The binder covers a patch of short strands and connecting loops on a DUF3553 domain-containing protein from Aeromicrobium, where leucines and glycines lie among charged side chains. The binder is a nanobody (VHH). All structures and binding outcomes here are predicted, and none is measured.

Target sequence: MPTSRRHHASSPFERPVEVPDEVYEVDARVSHDSWGLGRIVSLQGTRSAQVDFGDQVRHVPLPCRALVTL

Starting nanobody: QVQLVESGGGLVQAGGSLRLSCAASGFTLGDNPVAWFRRAPGKEREFVAAIIGSGGITFYTDSVKGRFTISRDHAKNTVSLQMNSLRPEDTAVYYCATWDERRSKNYWGQGTRVTVSA

Numbering runs sequentially along each chain, not by an antibody scheme. At the start, binder P33 and A35 in CDR1 rest on target L37, while A50, I52 and F59 in CDR2 gather around target L70. In CDR3, W99 lies across target L37, G38 and D52 through G54, E101 forms salt bridges with target R29 and R39, and N106 hydrogen-bonds to the backbone of target W35 and L37. Framework residues F37, R45, F47 and W108 meet the target mainly between S31 and G36. This nanobody is the first working design, and each new design is compared with the working design of the moment.

Swapping I57R and F59N together in CDR2 is predicted to be helpful. I57 has no stable partner, whereas R57 reaches the backbone of target L70 with a hydrogen bond. N59 still leans on that leucine, and binder R45 gains a hydrogen bond to the backbone of target D33. The added polar contacts may explain the gain, though neither swap is tested alone. Both enter the working design.

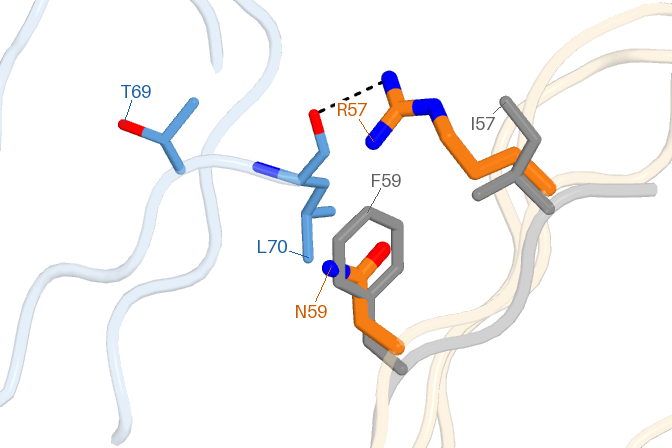
The I57R and F59N swaps beside target T69 and L70, with old side chains in gray, new ones in orange and target residues in blue. In every panel, a dashed line is a polar contact in that particular model; the text follows the consensus of the predictions, so the two can differ.

With I52N, also in CDR2, predicted affinity increases. I52 sits against target L70, but N52 only grazes target R29 and L70. The hydrogen bond from binder R57 and the packing of binder N59 on target L70 also drop away, so the contacts do not explain the improvement. N52 is carried forward.

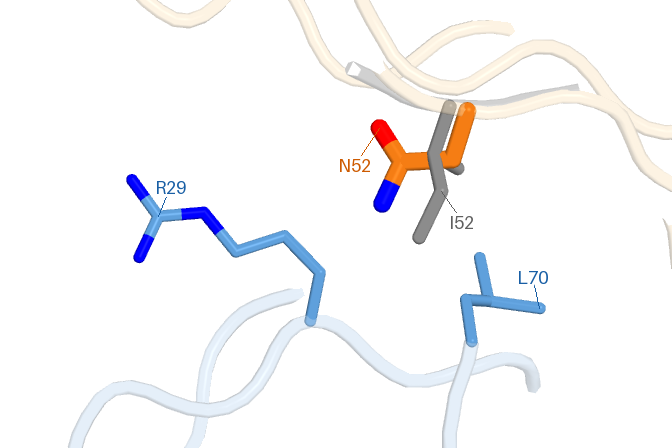
The I52N swap with target R29 and L70.

N106D in CDR3 ranks far worse. N106 lies against target G36 and L37 and hydrogen-bonds to the L37 backbone, while the aspartate design has no reliably modelled pose. Aspartate has nearly the same shape but is charged and cannot donate a side-chain hydrogen bond, which would suit a site facing backbone carbonyls poorly. The working design keeps N106.

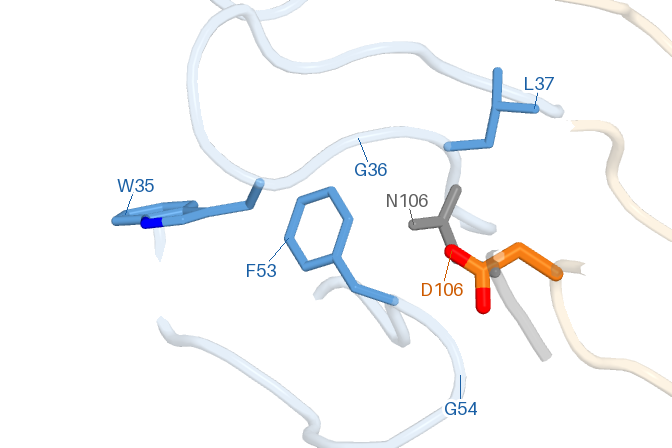
The N106D swap with target W35, G36, L37, F53 and G54.

The combination of N52Y, N59Y and N106H is computed to be unfavorable. In CDR2, both tyrosines settle on target L70, which the asparagines only brush, and Y52 also contacts and hydrogen-bonds to target R29. In CDR3, H106 keeps the backbone bond and packing at target L37 but loses target G36. Binder P33 gains contact with target L37. A poorer fit at 106 may outweigh the new contacts, but this design cannot separate the swaps, and none is kept.

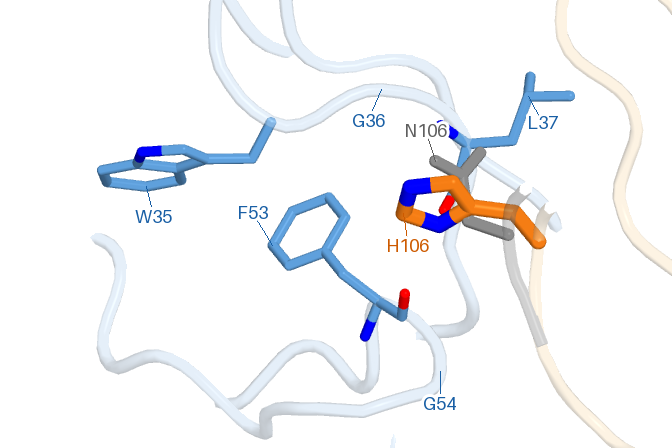
The N106H swap among target W35, G36, L37, F53 and G54.

A design carrying L29F, N59F and W99R ranks better. In CDR3, R99 gives up the tryptophan's contacts with target F53 and G54 but stays on target L37 and G38, adding a salt bridge and a backbone hydrogen bond with target D52. That pairing may offset the nearby positive charge of target R39. F59 restores CDR2 packing on target L70, and binder position 29 in CDR1 has no lasting contact before or after.

Elsewhere, binder N52 and the backbone of binder D31 gain hydrogen bonds to target R29, and binder P33 meets target L37, while N106 loses its packing on target G36 and L37. The credit belongs to the set, and all three swaps join the working design.

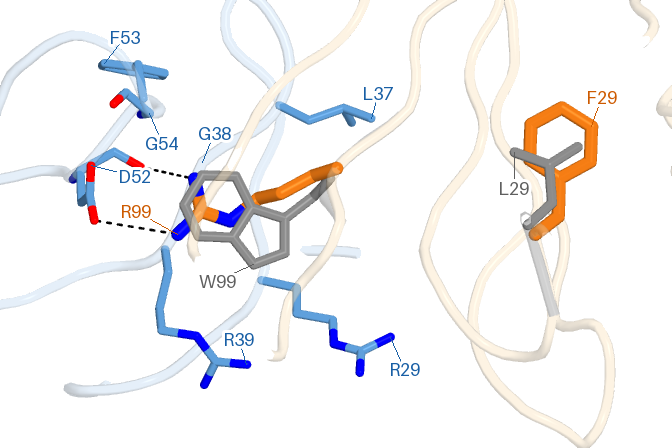
The W99R and L29F swaps with target R29, L37, G38, R39 and D52 through G54.

S104G in CDR3 is predicted to be harmless, with no clear gain. Serine and glycine alike only skim target D52 and G54, so the hydroxyl probably contributes little at this edge of the interface. S104 stays.

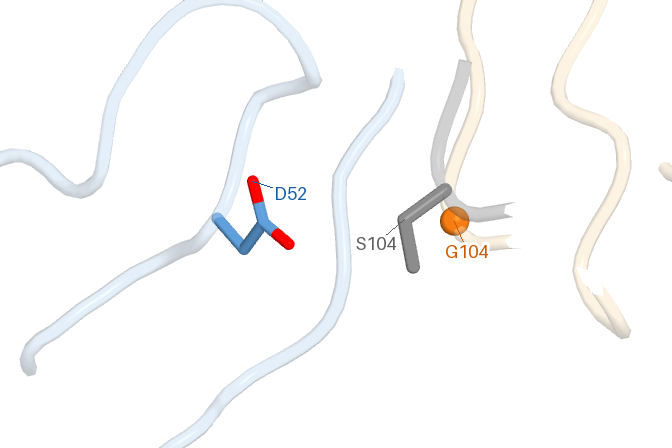
The S104G swap near target D52.

A35I in CDR1 is predicted to diminish binding sharply. A35 touches target L37, and I35 extends that contact to target S31 and L70, while binder N106 regains packing on target L37. The added contacts do not account for the loss. One possibility is that a branched side chain crowds a space sized for a methyl group. The alanine is retained.

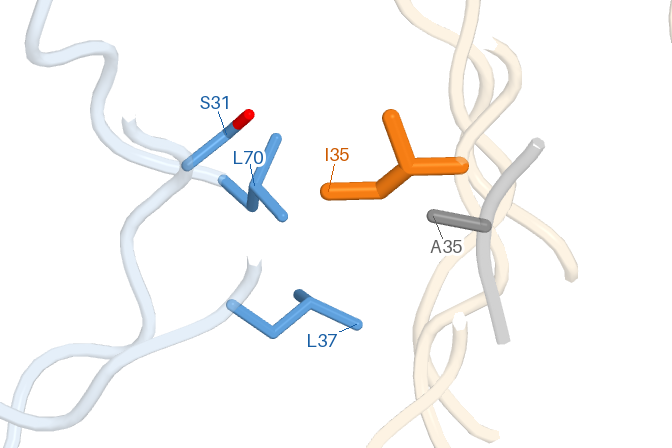
The A35I swap with target S31, L37 and L70.

Pairing N52L with G53F in CDR2 leaves predicted affinity about unchanged. N52 hydrogen-bonds to target R29 and rests on target L70, whereas L52 has only a glancing contact with R29. The new phenylalanine finds no steady partner, and binder E101 loses its packing against target R29. These losses seem either cheap or offset in a way the contacts do not show. Neither swap is adopted.

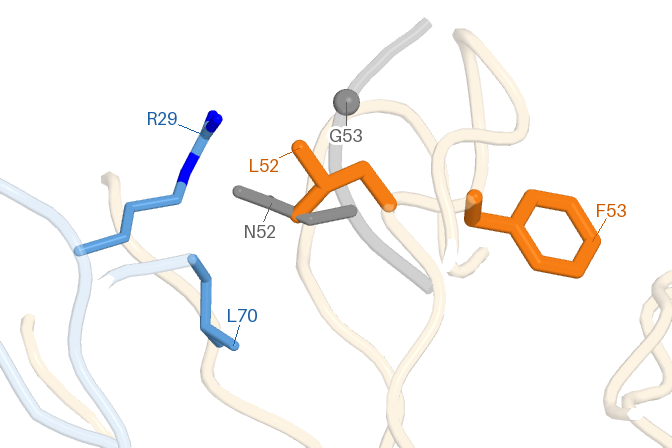
The N52L and G53F swaps with target R29 and L70.

N106W is computed to be strongly unfavorable. In the working design, this CDR3 asparagine now bridges the backbones of target L37 and F53 by hydrogen bonds and lies against target G54. With tryptophan, the complex cannot be placed with confidence. A bulky indole probably cannot fit this site or copy the amide's bonding, so N106 remains.

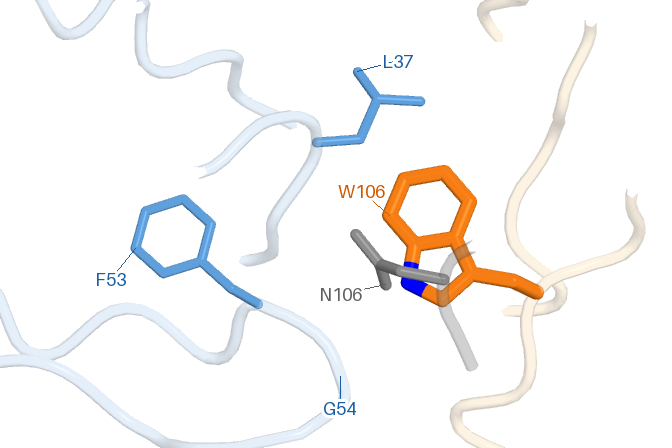
The N106W swap with target L37, F53 and G54.

With N32E in CDR1, predicted affinity decreases steeply. N32 hardly reaches target R29, and E32 forms a salt bridge with it, so the contacts alone would suggest a gain. The glutamate may compete with binder E101 for the same arginine, or pay more to shed water than the pairing returns. The swap is dropped.

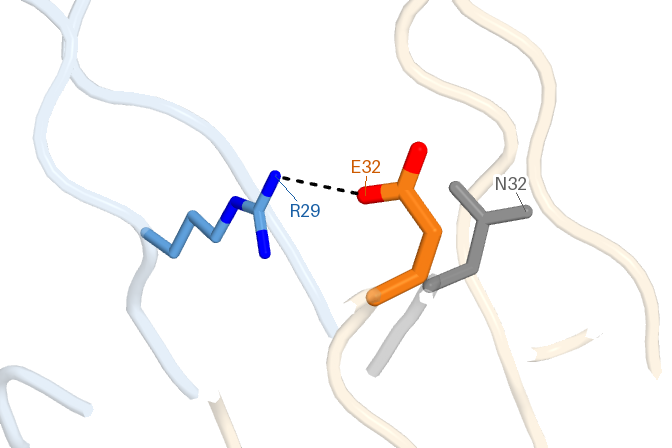
The N32E swap beside target R29.

N52Y on its own is predicted to boost binding. The CDR2 tyrosine trades the asparagine's hydrogen bond to target R29 for packing against both R29 and L70, plausibly because a broad ring can span the two side chains. Binder F47, F59 and R99 gain packing on target L70, V68 and D52 respectively, while binder D31 and P33 let go of target R29. Y52 enters the working design. Its earlier appearance in a losing design probably reflects the accompanying swaps or the different background.

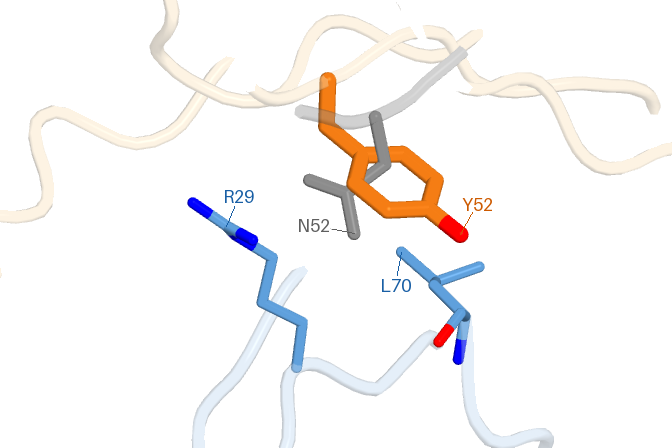
The N52Y swap with target R29 and L70.

Together, Y52F, F59M and E101T rank far worse. They remove the hydroxyl from the CDR2 ring on target R29 and L70, replace the ring on target V68 and L70 with a flexible chain, and take away the CDR3 salt bridge to target R29. No dependable pose emerges. The lost charge pair is a plausible cause, but it is not isolated, and the working design stands.

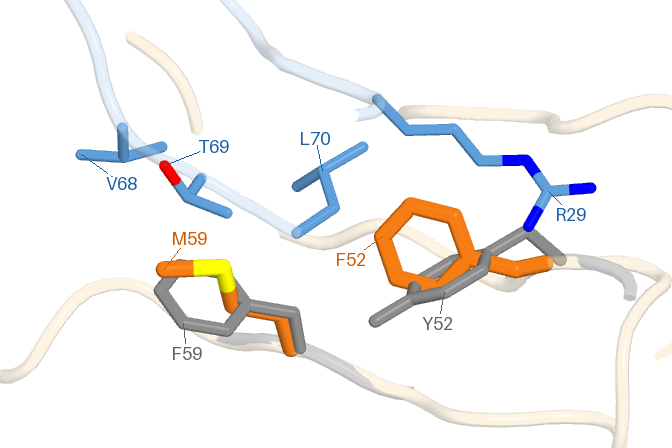
The F59M and Y52F swaps, laid onto the earlier design's pose, with target R29, V68, T69 and L70.

N106L in CDR3 is predicted to be harmful. Leucine touches target L37 but lacks the asparagine's hydrogen bonds to the backbone of target L37 and F53. Binder P33 also loses its packing on target L37, as does R99 on target D52. Similar size is apparently not enough without the polar amide, and the swap is set aside.

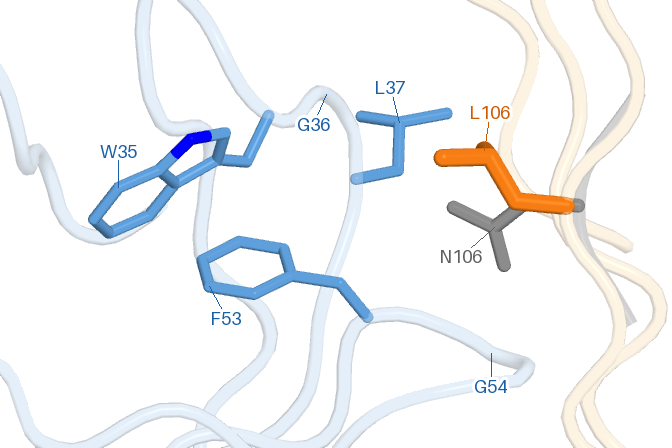
The N106L swap with target W35, G36, L37, F53 and G54.

When R99I, E101Y and N106S are combined in CDR3, predicted affinity decreases. I99 contacts target L37 and F53 but has no salt bridge to target D52. Y101 replaces the salt bridge to target R29 with packing on target R29 and R39 and a hydrogen bond to the G38 backbone. S106 bonds to target D55 in place of L37 and F53. Further hydrogen bonds form from binder D31 to target R29 and from binder S104 to target D52 and D55, but they seem not to repay the lost charge pairs and backbone bridge. None of the swaps is kept.

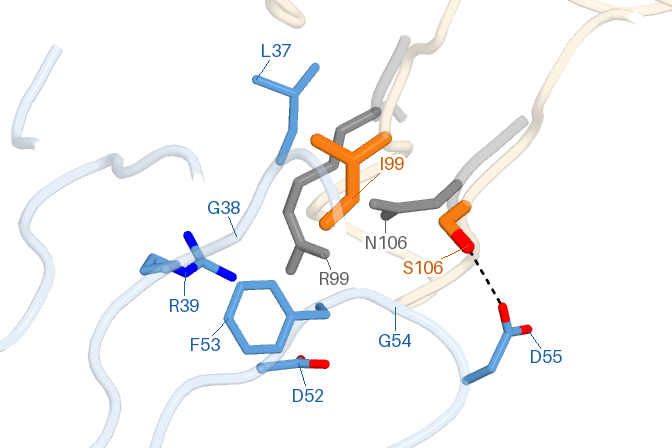
The R99I and N106S swaps with target L37 through R39 and D52 through D55.

T98N with N106D, both in CDR3, is computed to be highly unfavorable. T98 makes only faint contact with target L37, while N106 holds the backbone of target L37 and F53. The new design's placement is uncertain. N106D alone caused a similarly large drop earlier, so it may be sufficient here, and T98N does not rescue it. Both are discarded.

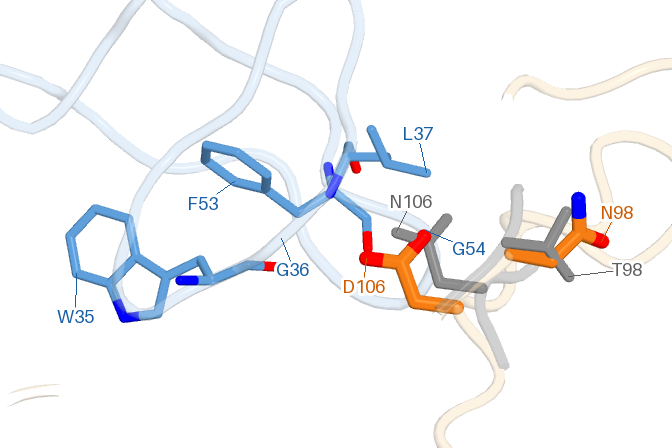
The N106D and T98N swaps, laid onto the earlier design's pose, with target W35, G36, L37, F53 and G54.

Y52V in CDR2 ranks about level with the working design. Valine still meets target R29 and L70, although binder F59 loses its packing on target V68 and R99 its packing on target D52. An aromatic ring therefore appears dispensable at this position. With no clear gain, Y52 stays.

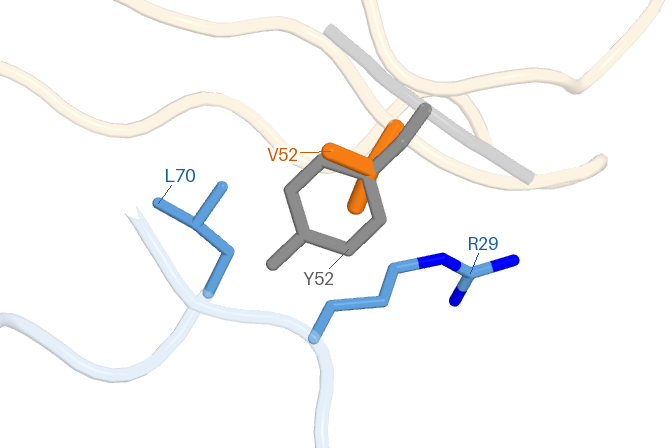
The Y52V swap with target R29 and L70.

P33E in CDR1 plus N106Y in CDR3 is predicted to diminish binding greatly. P33 rests on target L37 and N106 bonds to the target backbone, but their replacements yield no trustworthy pose. Tyrosine may be too bulky at 106, as tryptophan seems to be, and glutamate would put a charge beside a leucine. Either could contribute, and neither is carried forward.

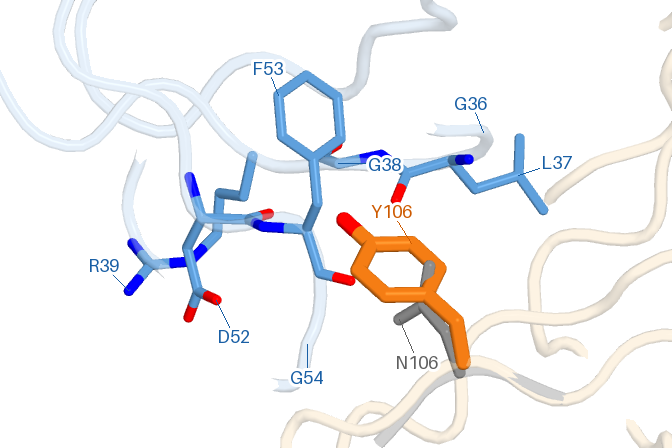
The N106Y swap, laid onto the earlier design's pose, with target G36 through R39 and D52 through G54.

The best design overall carries L29F, I52Y, I57R and W99R, with position 59 back at its original phenylalanine. It ranks far better than the start, and its interface is predicted with confidence.

Final nanobody: QVQLVESGGGLVQAGGSLRLSCAASGFTFGDNPVAWFRRAPGKEREFVAAIYGSGGRTFYTDSVKGRFTISRDHAKNTVSLQMNSLRPEDTAVYYCATRDERRSKNYWGQGTRVTVSA

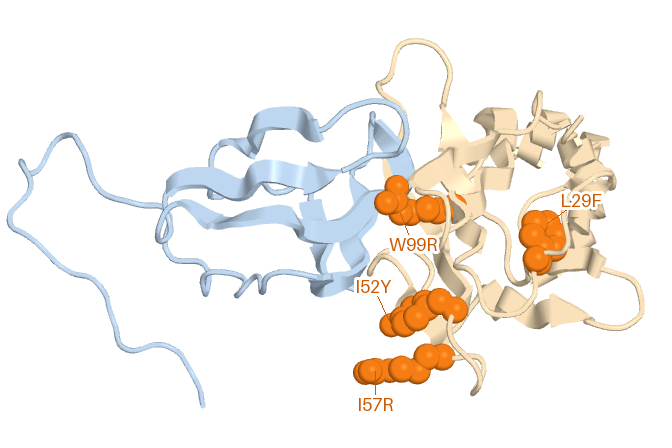
The whole final complex, with the target in pale blue, the binder in pale orange and the side chains that differ from the start as orange spheres.

The predictions favor a binder that covers target L37 and L70 with snug nonpolar contacts and meets the neighboring backbone with hydrogen bonds. Binder P33 and A35 cover target L37, while F47, A50, Y52 and F59 surround target L70. Tyrosine at binder position 52 outranks asparagine, and valine does about as well as tyrosine, yet asparagine outranks isoleucine in an earlier background, so hydrophobicity alone is no guide there. Framework F37, R45, F47 and W108 hold the target stretch from S31 to G36, though no swap tests them.

In CDR3, the clearest preference is for asparagine at 106, a compact, neutral amide that bonds to the backbone of target L37 and F53. Every design that replaces it ranks lower. The favored design also pairs binder R99 with target D52 and binder E101 with target R29, although the support for these charges comes only from combined swaps. Binder F29 and R57 end with no steady target contact, and position 104 tolerates glycine.

The predictions argue against an acidic, bulky or purely nonpolar side chain at binder position 106, against enlarging A35 to isoleucine, and against glutamate at position 32, even where the model shows extra packing or a new salt bridge.